Editing a nanobody against Sulfitobacter dihydrodipicolinate reductase

The surface our nanobody covers on dihydrodipicolinate reductase from Sulfitobacter is a helix of small residues, mostly alanine, proline and serine, bordered by strands and loops that mix polar and nonpolar side chains.

Here is the target: MMRVGMMILLVLPAFQATADGVQWTALDGPAIASALTDTIIDYEDKWQDFRASGRTLYFSGHESWGYWEVRQDRYCSMWPPSDLWTCYDIQQSGKRLRFIDNSGDMTEGVFRVTN

And here is the starting nanobody: QVQLVESGGGLVQPGGSLRLSCVASGFTSSTFYTVYSGWFRQAPGKEREGLSRINILIDIPTSYSDSVKGRFTISRDNAKNTVYLQMNSLKPEDTAVYYCARAVYSSSTSKLYFYWGQGTQVTVSS

The two are predicted to dock like this:
């Protein structure tokens, strides 16, 4: 008597692996809040400070002050004098974060080591 | 209602050890997400000093102030809703009131809230 095996199709989590095989995990809203709140993210020679107050400082040789929020499962920011909010999906791999815009363009940063 | 309660303080000789515990209760709302837990201290006549923090939802390295690095260790037990501070090689300058704290993200308001315990006294003296 032959038993027909049921093939279970395993749907992998929504990971995006790079060409180097690094695994990236998509962050939901609470995880984004946990990653960013009261942290500094370094982007090569630039950095961004995310404050619990909802203010954010981007340093690129000079200070730029904006606002940030977690809306649903996305990081959103607004940079005066513009009042436009721009939202990003966030992925993490270890100490690295990716900020992914609606076009799929990625900006990568790393958590700054703080005392 | 939300509450943080420290315990494990007391009198100890220099070079001794203490383990502080911080038990959380009432953080049960489905819209509350603990962003991090941390330990702080305040000695008489000094500003409150951050000692260490530990993230709960994501894997970020723990951090320590220079004054306690190598001597103090933060850890957690999620099943007991408890955060610990192991304090080794204690010095008279570690004498202070020790506070645990919790940063909480509310998905309903999209805001962060910061909660403090009432503190526990640690005295390092011969």
């Amino acid at each position: 008597m032959m038993r027909v095996g049921m093939m279970i199709l395993l749907v992998l989590p929504a990971f995006q692996a790079t060409a180097d095989g690094v695994q990236w995990t998509a962050l939901d809203g609470p995880a984004i809040a946990s990653a960013l709140t009261d942290t500094i993210i370094d982007y090569e020679d630039k950095w961004q400070d995310f404050r619990a107050s909802g203010r954010t400082l981007y340093f690129s040789g000079h200070e730029s002050w904006g606002y940030w929020e977690v809306r649903q499962d996305r990081y959103c920011s607004m940079w005066p004098p513009s009042d436009l909010w721009t939202c990003y999906d966030i992925q993490q791999s270890g100490k690295r974060l990716r900020f992914i815009d609606n076009s799929g363009d990625m900006t990568e940063g790393v958590f700054r080591v703080t005392n | 209602q939300v509450q943080l309660v420290e315990s494990g303080g007391g009198l100890v000789q220099p070079g001794g050890s203490l383990r502080l515990s911080c038990v959380a209760s009432g953080f049960t709302s489905s819209t509350f997400y603990t962003v991090y837990s941390g330990w702080f201290r305040q000695a008489p006549g000094k500003e409150r000093e951050g000692l260490s923090r530990i993230n709960i939802l994501i894997d970020i390295p723990t951090s320590y102030s220079d004054s306690v690095k190598g001597r103090f260790t933060i850890s957690r037990d999620n099943a007991k809703n408890t955060v610990y501070l192991q304090m080794n090689s204690l010095k008279p300058e570690d004498t202070a009131v020790y506070y645990c704290a919790r940063a909480v993200y509310s998905s309903s308001t999209s805001k962060l809230y910061f909660y403090w315990g009432q503190g526990t006294q640690v005295t390092v003296s011969s």

Numbering is sequential along each chain and follows no antibody scheme. All structures and effects come from computational assessment of the interface, not from experiment.

At the outset, the binder's Tyr33 and Val35 in CDR1, Leu57 and Ile58 in CDR2, and Tyr105 in CDR3 lie against that helix, between the target's Pro30 and Ala35. Each step edits the best design so far, the working design, and is compared with it.

1. We begin with leucine in place of Ala103, in CDR3, and computed binding goes up. The alanine has no lasting contact, whereas leucine reaches the target's Thr37 and Ala52, probably filling a gap. The binder's framework Lys69 also picks up the target's Asn115. Leu103 joins the working design.

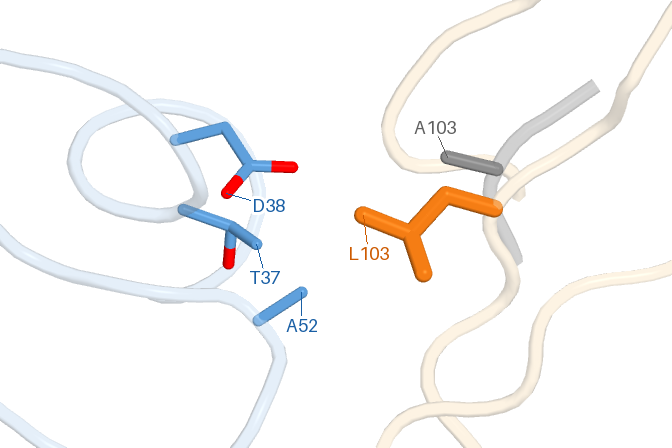
Leucine in place of Ala103, with the old side chain gray, the new one orange, and the target's Thr37, Asp38 and Ala52 blue. Only one of the repeated predictions is pictured each time, with dashes for its possible hydrogen bonds; some don't hold up in repeat predictions, and the text doesn't count them.

2. With phenylalanine in place of Leu57, isoleucine in place of Leu112 and aspartate in place of Phe114, predicted affinity falls sharply. Beforehand, Leu57 rests on the target's Pro30 and Ser34, while in CDR3 Leu112 covers the target's Thr37, Ala52 and Trp68, and Phe114 grazes its Asp38. The variant cannot be placed reliably, so repulsion between the aspartates is only a guess.

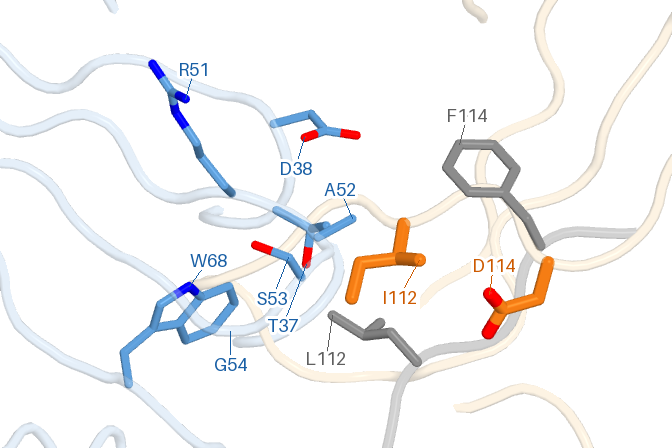
Ile112 and Asp114, overlaid on the earlier pose, near the target's Thr37, Asp38, Ala52 and Trp68.

3. Arginine in place of Tyr33, with phenylalanine in place of both Asn55 and Leu112, is predicted to weaken binding greatly. Tyr33 normally leans on the target's Pro30, and Asn55 in CDR2 brushes its Ser34. The new rings may crowd the interface, but we have no dependable structure to check.

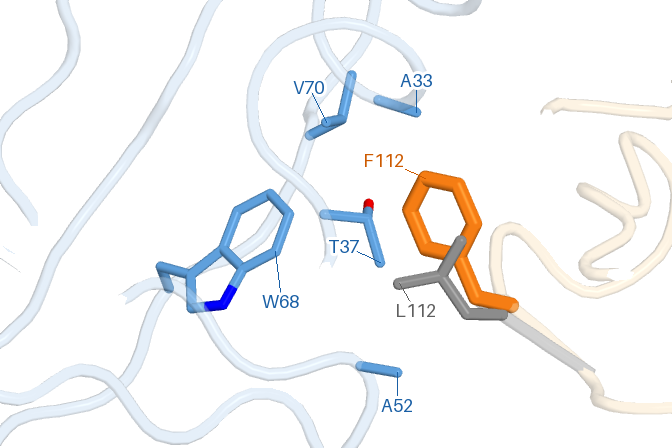
Phenylalanine in place of Leu112, overlaid on the earlier pose, near the target's Thr37, Ala52 and Trp68.

4. Serine in place of Tyr33, aspartate in place of Asn55 and asparagine in place of Ile58 are together expected to hurt badly. In the working design, Ile58 lies across the target's Ala31, Ser34 and Ala35. The variant's position is uncertain, but small polar side chains plausibly cover this largely nonpolar helix poorly.

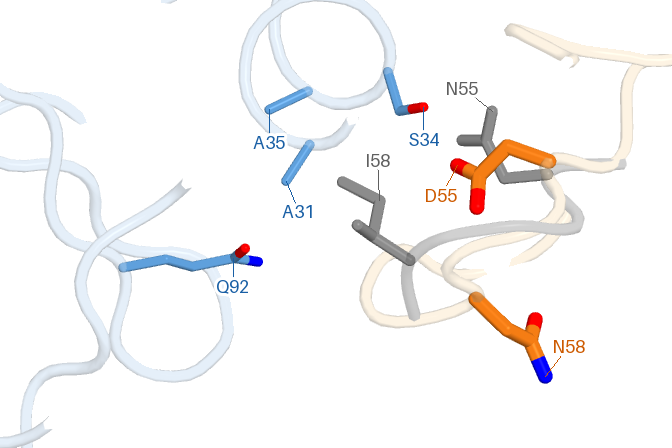
Asn58 and Asp55, overlaid on the earlier pose, with the target's Ala31, Ser34, Ala35 and Gln92.

5. Now take tryptophan in place of Tyr33 and asparagine in place of Leu57: computed binding goes down. Tryptophan keeps the contact with the target's Pro30. Asn57 gives up leucine's packing on the helix for a hydrogen bond to the target's Gln92. That trade looks the likelier cost, though we cannot separate the edits.

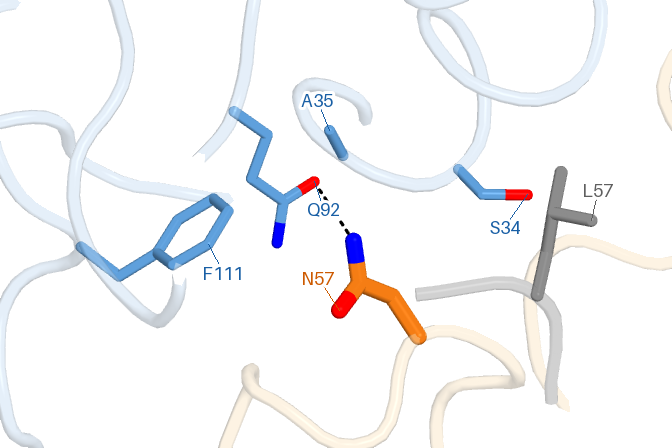
Asparagine in place of Leu57, with the old binder overlaid on the new pose, near the target's Ser34, Ala35 and Gln92.

6. Asparagine in place of Val35 is predicted to destabilize the complex severely. Valine sits against the target's Ala33 and Ser34, and with asparagine no convincing arrangement emerges. Since this edit comes alone, we can infer that the site takes poorly to a polar amide.

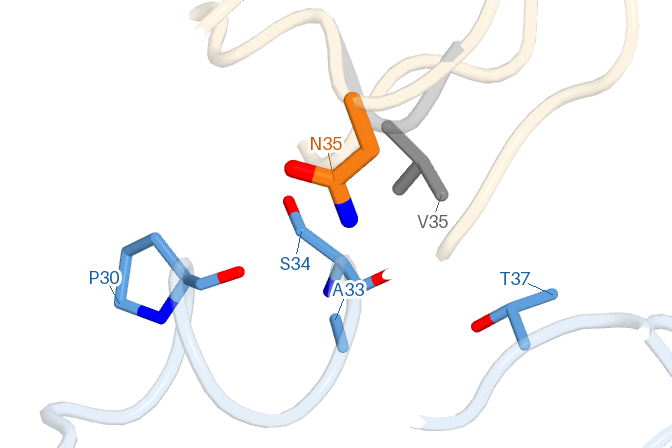
Asparagine in place of Val35, overlaid on the earlier pose, with the target's Pro30, Ala33, Ser34 and Thr37.

7. With tryptophan in place of Val35, serine in place of Tyr105 and threonine in place of Ser110, predicted affinity falls steeply. Tyr105 spans the target's Pro30, Ala33 and Val70, and CDR3's Ser110 just reaches that valine. Serine probably cannot replace the ring, and tryptophan may be too large, although the new geometry is unresolved.

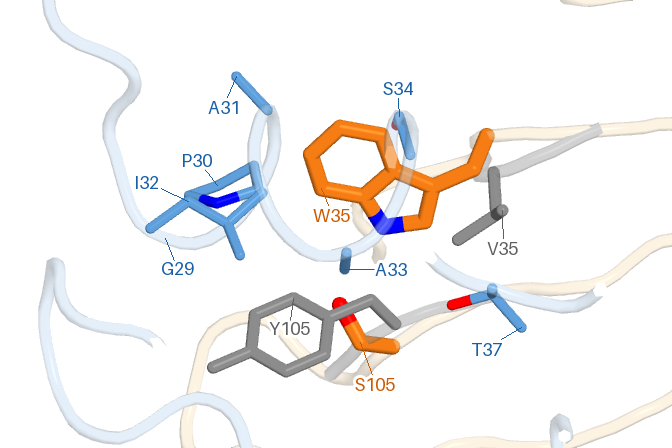
Trp35 and Ser105, overlaid on the earlier pose, along the target's Gly29 to Ser34.

8. Lysine in place of Tyr36, glutamine in place of Asp59 and isoleucine in place of Leu112 are predicted to strengthen binding. In CDR1, tyrosine's contact with the target's Asp38 gives way to lysine's hydrogen bonds with its Thr39 and Thr37 backbone. Gln59 in CDR2 still only skims the target's Gln92, and Ile112 keeps the target's Thr37 and Ala52 but loses Trp68. The binder's Tyr105 and Ser110 gain hydrogen bonds to the target's Val70 backbone. These polar links may outweigh the contacts lost, and all three edits carry forward.

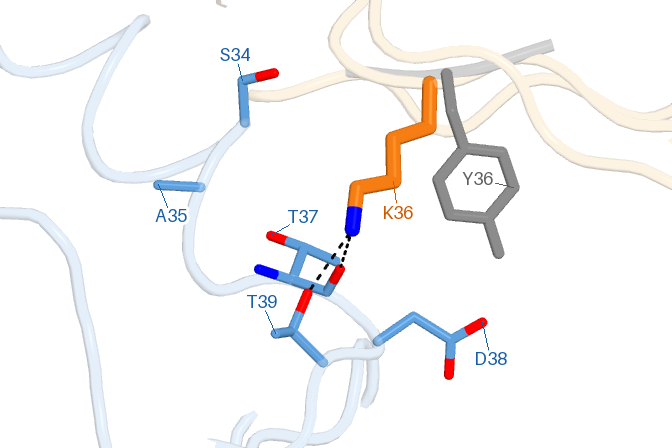
Lysine in place of Tyr36, beside the target's Thr37, Asp38 and Thr39.

9. With leucine in place of Phe32, valine in place of Thr34 and aspartate in place of Ser106, predicted affinity rises. None of these CDR1 and CDR3 positions holds the target before or after, so their contacts offer no explanation. The effect may be indirect: the binder's Leu57 backbone now bonds to the target's Ser34, and Ile58 and Pro61 reach the target's Gln92 and Lys95. We keep these edits.

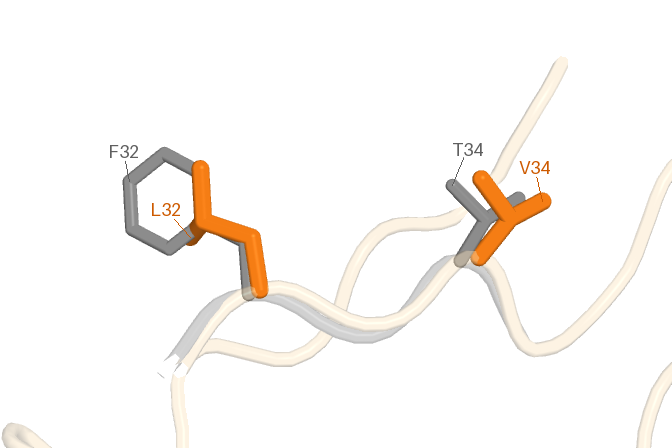
Leucine in place of Phe32 and valine in place of Thr34, with no target residue near enough to draw.

10. Threonine in place of Leu103, methionine in place of Tyr105 and histidine in place of Ser110 send computed binding far down. Thr103 makes only glancing contact, and His110 still bonds to the target's Val70 backbone. Methionine loses tyrosine's bond to that backbone and its contact with the target's Pro30, suggesting that both hydroxyl and ring matter. But the binder's Arg53 also loses hydrogen bonds, so the cost may be shared.

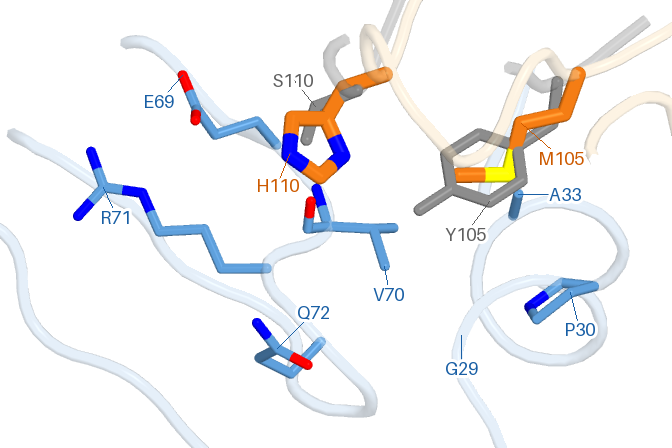
Met105 and His110, with the target's Pro30, Ala33, Glu69 and Val70.

11. Aspartate in place of Leu57 is expected to hurt a great deal. Leucine covers the target's Pro30 and Ser34, whereas aspartate makes no persistent contact. Presumably the carboxylate prefers water to a surface that offers no compensating charge.

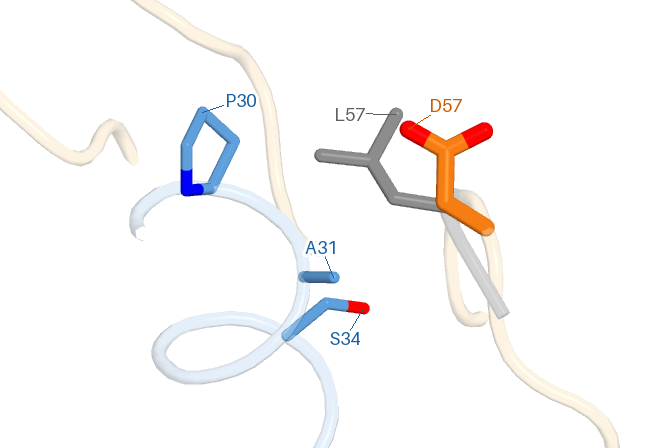
Aspartate in place of Leu57, near the target's Pro30, Ala31 and Ser34.

12. Threonine in place of Ile60, glutamate in place of Pro61 and methionine in place of Ile112 are predicted to weaken binding. In CDR2, Thr60 still meets the target's Phe111, and Glu61 turns proline's contact with its Lys95 into a salt bridge. Met112 leaves the target's Ala52 and Trp68 for Ala33, and the binder's Tyr105 loses its hydrogen bond. The salt bridge apparently does not repay the other changes.

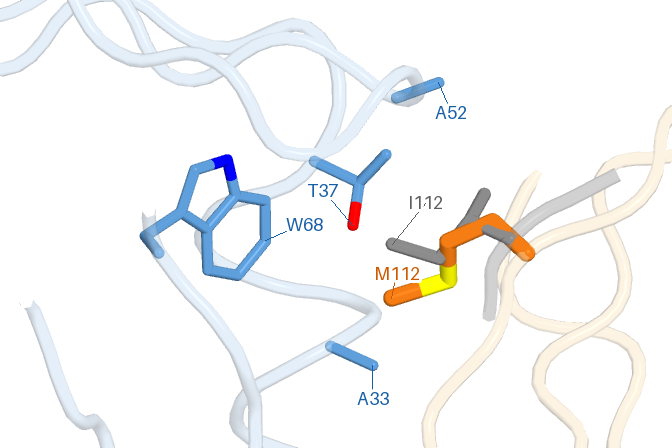
Methionine in place of Ile112, with the target's Ala33, Thr37, Ala52 and Trp68.

13. Tyrosine in place of Arg53 and phenylalanine in place of Leu57, both in CDR2, are predicted to stabilize the complex. Tyrosine hydrogen-bonds to the target's Asp38, giving up arginine's salt bridge there and its links to the target's Thr114 and Asn115. Phe57 covers the target's Pro30 and Ala31, where a flat ring may suit the small side chains. Neither edit earns the credit alone, and both enter the working design. Notice that it now holds two of the edits from step 2.

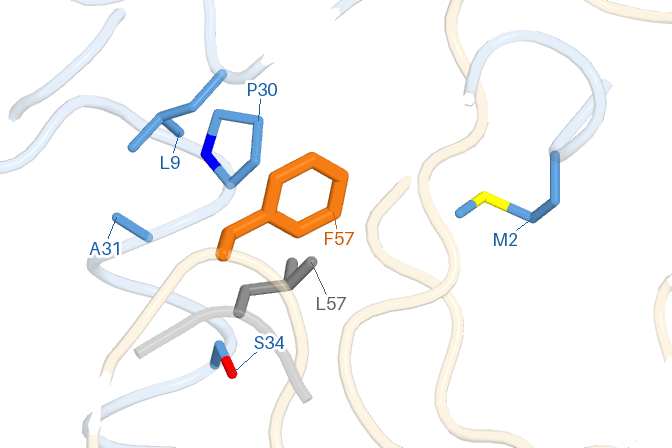
Phenylalanine in place of Leu57, with the target's Pro30, Ala31 and Ser34.

14. With tyrosine in place of Ile58, predicted affinity falls a long way. Isoleucine fits against the target's Ser34, Ala35 and Gln92. Tyrosine holds none of them, and the binder's Val35 and Lys36 lose contacts too. The ring is probably too bulky for this spot.

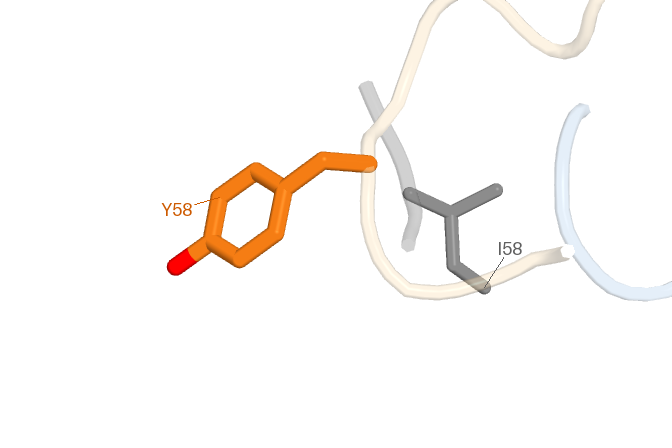
Tyrosine in place of Ile58, with the old binder overlaid on the new pose and no target residue near enough to draw.

15. Tyrosine in place of Val35, glutamine in place of Leu103 and tryptophan in place of Ile112 are predicted to weaken binding drastically. The outgoing aliphatic residues together cover the target's Pro30, Ala33, Ser34 and Thr37. Large rings may push the surfaces apart, but the model is too uncertain to show it.

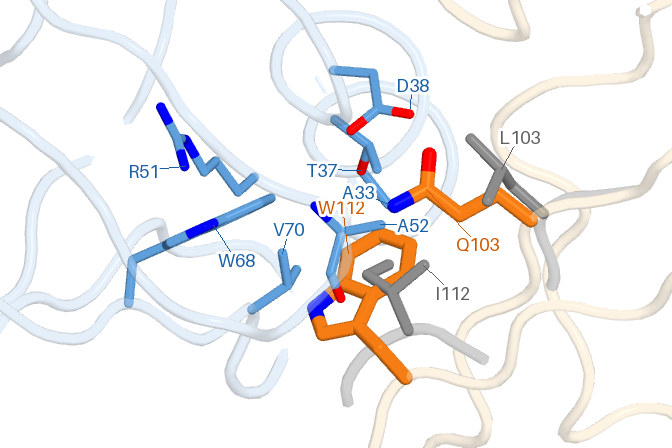
Trp112 and Gln103, overlaid on the earlier pose, near the target's Ala33, Thr37, Ala52 and Trp68.

16. With phenylalanine in place of Ser29, asparagine in place of Ile58 and leucine in place of Ile112, computed binding goes down sharply. Position 29 in CDR1 stays off the target. Asn58 bonds to the target's Gln92 but leaves its Ser34, while Leu112 trades the target's Ala33 for Ala52 and Trp68. The whole binder shifts, losing hydrogen bonds from Tyr53, Gln59 and Ser110. Asn58 is a plausible cause, since earlier working designs tolerate Leu112.

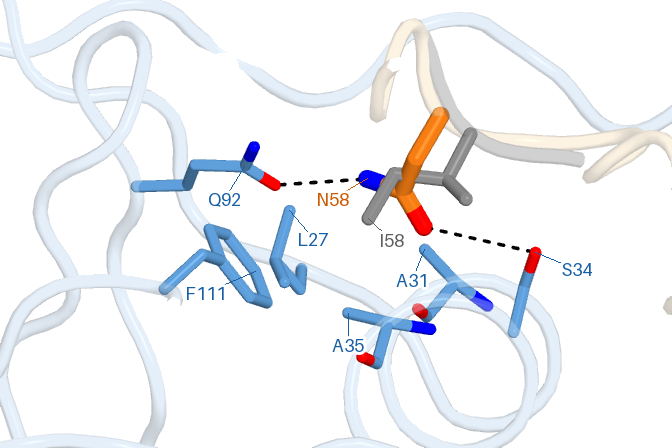
Asparagine in place of Ile58, with the target's Ser34, Ala35 and Gln92.

17. Glycine in place of Ser29 and asparagine in place of Ser110 leave predicted affinity about the same. Position 29 again has no stable contact. Asn110 stays against the target's Glu69 and Arg71 and swaps serine's hydrogen bonds with Val70 for packing, perhaps an even trade. The working design stands.

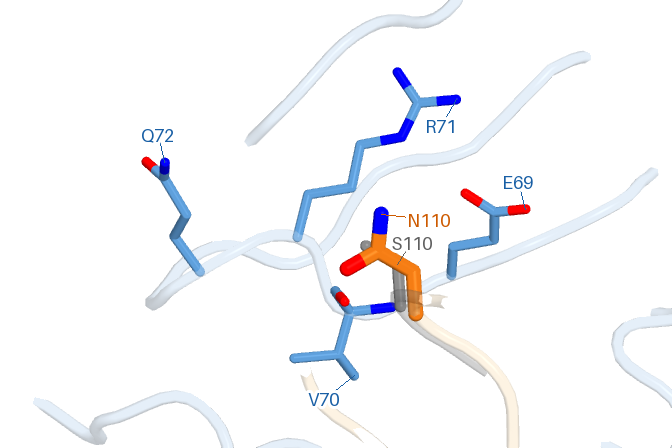
Asparagine in place of Ser110, along the target's Glu69, Val70, Arg71 and Gln72.

The best design overall is the one from step 13, predicted to bind far better than the start, with a confidently modelled interface. It carries Leu32, Val34, Lys36, Tyr53, Phe57, Gln59, Leu103, Asp106 and Ile112.

Here is its sequence: QVQLVESGGGLVQPGGSLRLSCVASGFTSSTLYVVKSGWFRQAPGKEREGLSYINIFIQIPTSYSDSVKGRFTISRDNAKNTVYLQMNSLKPEDTAVYYCARLVYDSSTSKIYFYWGQGTQVTVSS

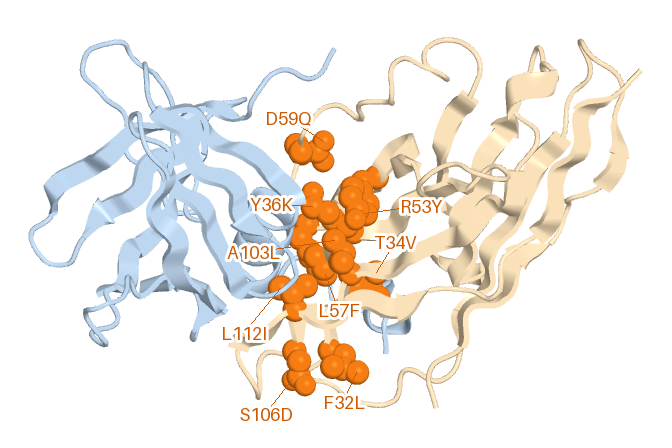
The final complex, with the target pale blue, the binder pale orange and the side chains that differ from the start as orange spheres.

So what does this target want? The predictions favor a nonpolar cover for its helix: compact, branched side chains at binder positions 35 and 58, leucine or phenylalanine at 57, and tyrosine at 33 and 105, the latter also bonding to the target's Val70 backbone. They favor aliphatic residues at binder positions 103 and 112, around the target's Thr37. At the edges they favor hydrogen-bonding partners, such as the binder's Lys36, Tyr53 and Ser110, although asparagine does about as well at 110.

The clearest things to avoid, each tested alone, are asparagine at binder position 35, aspartate at 57 and tyrosine at 58. Combined edits also argue, less directly, against large rings at 35 or 112, asparagine at 58, aspartate at 114 and removing the ring at 105.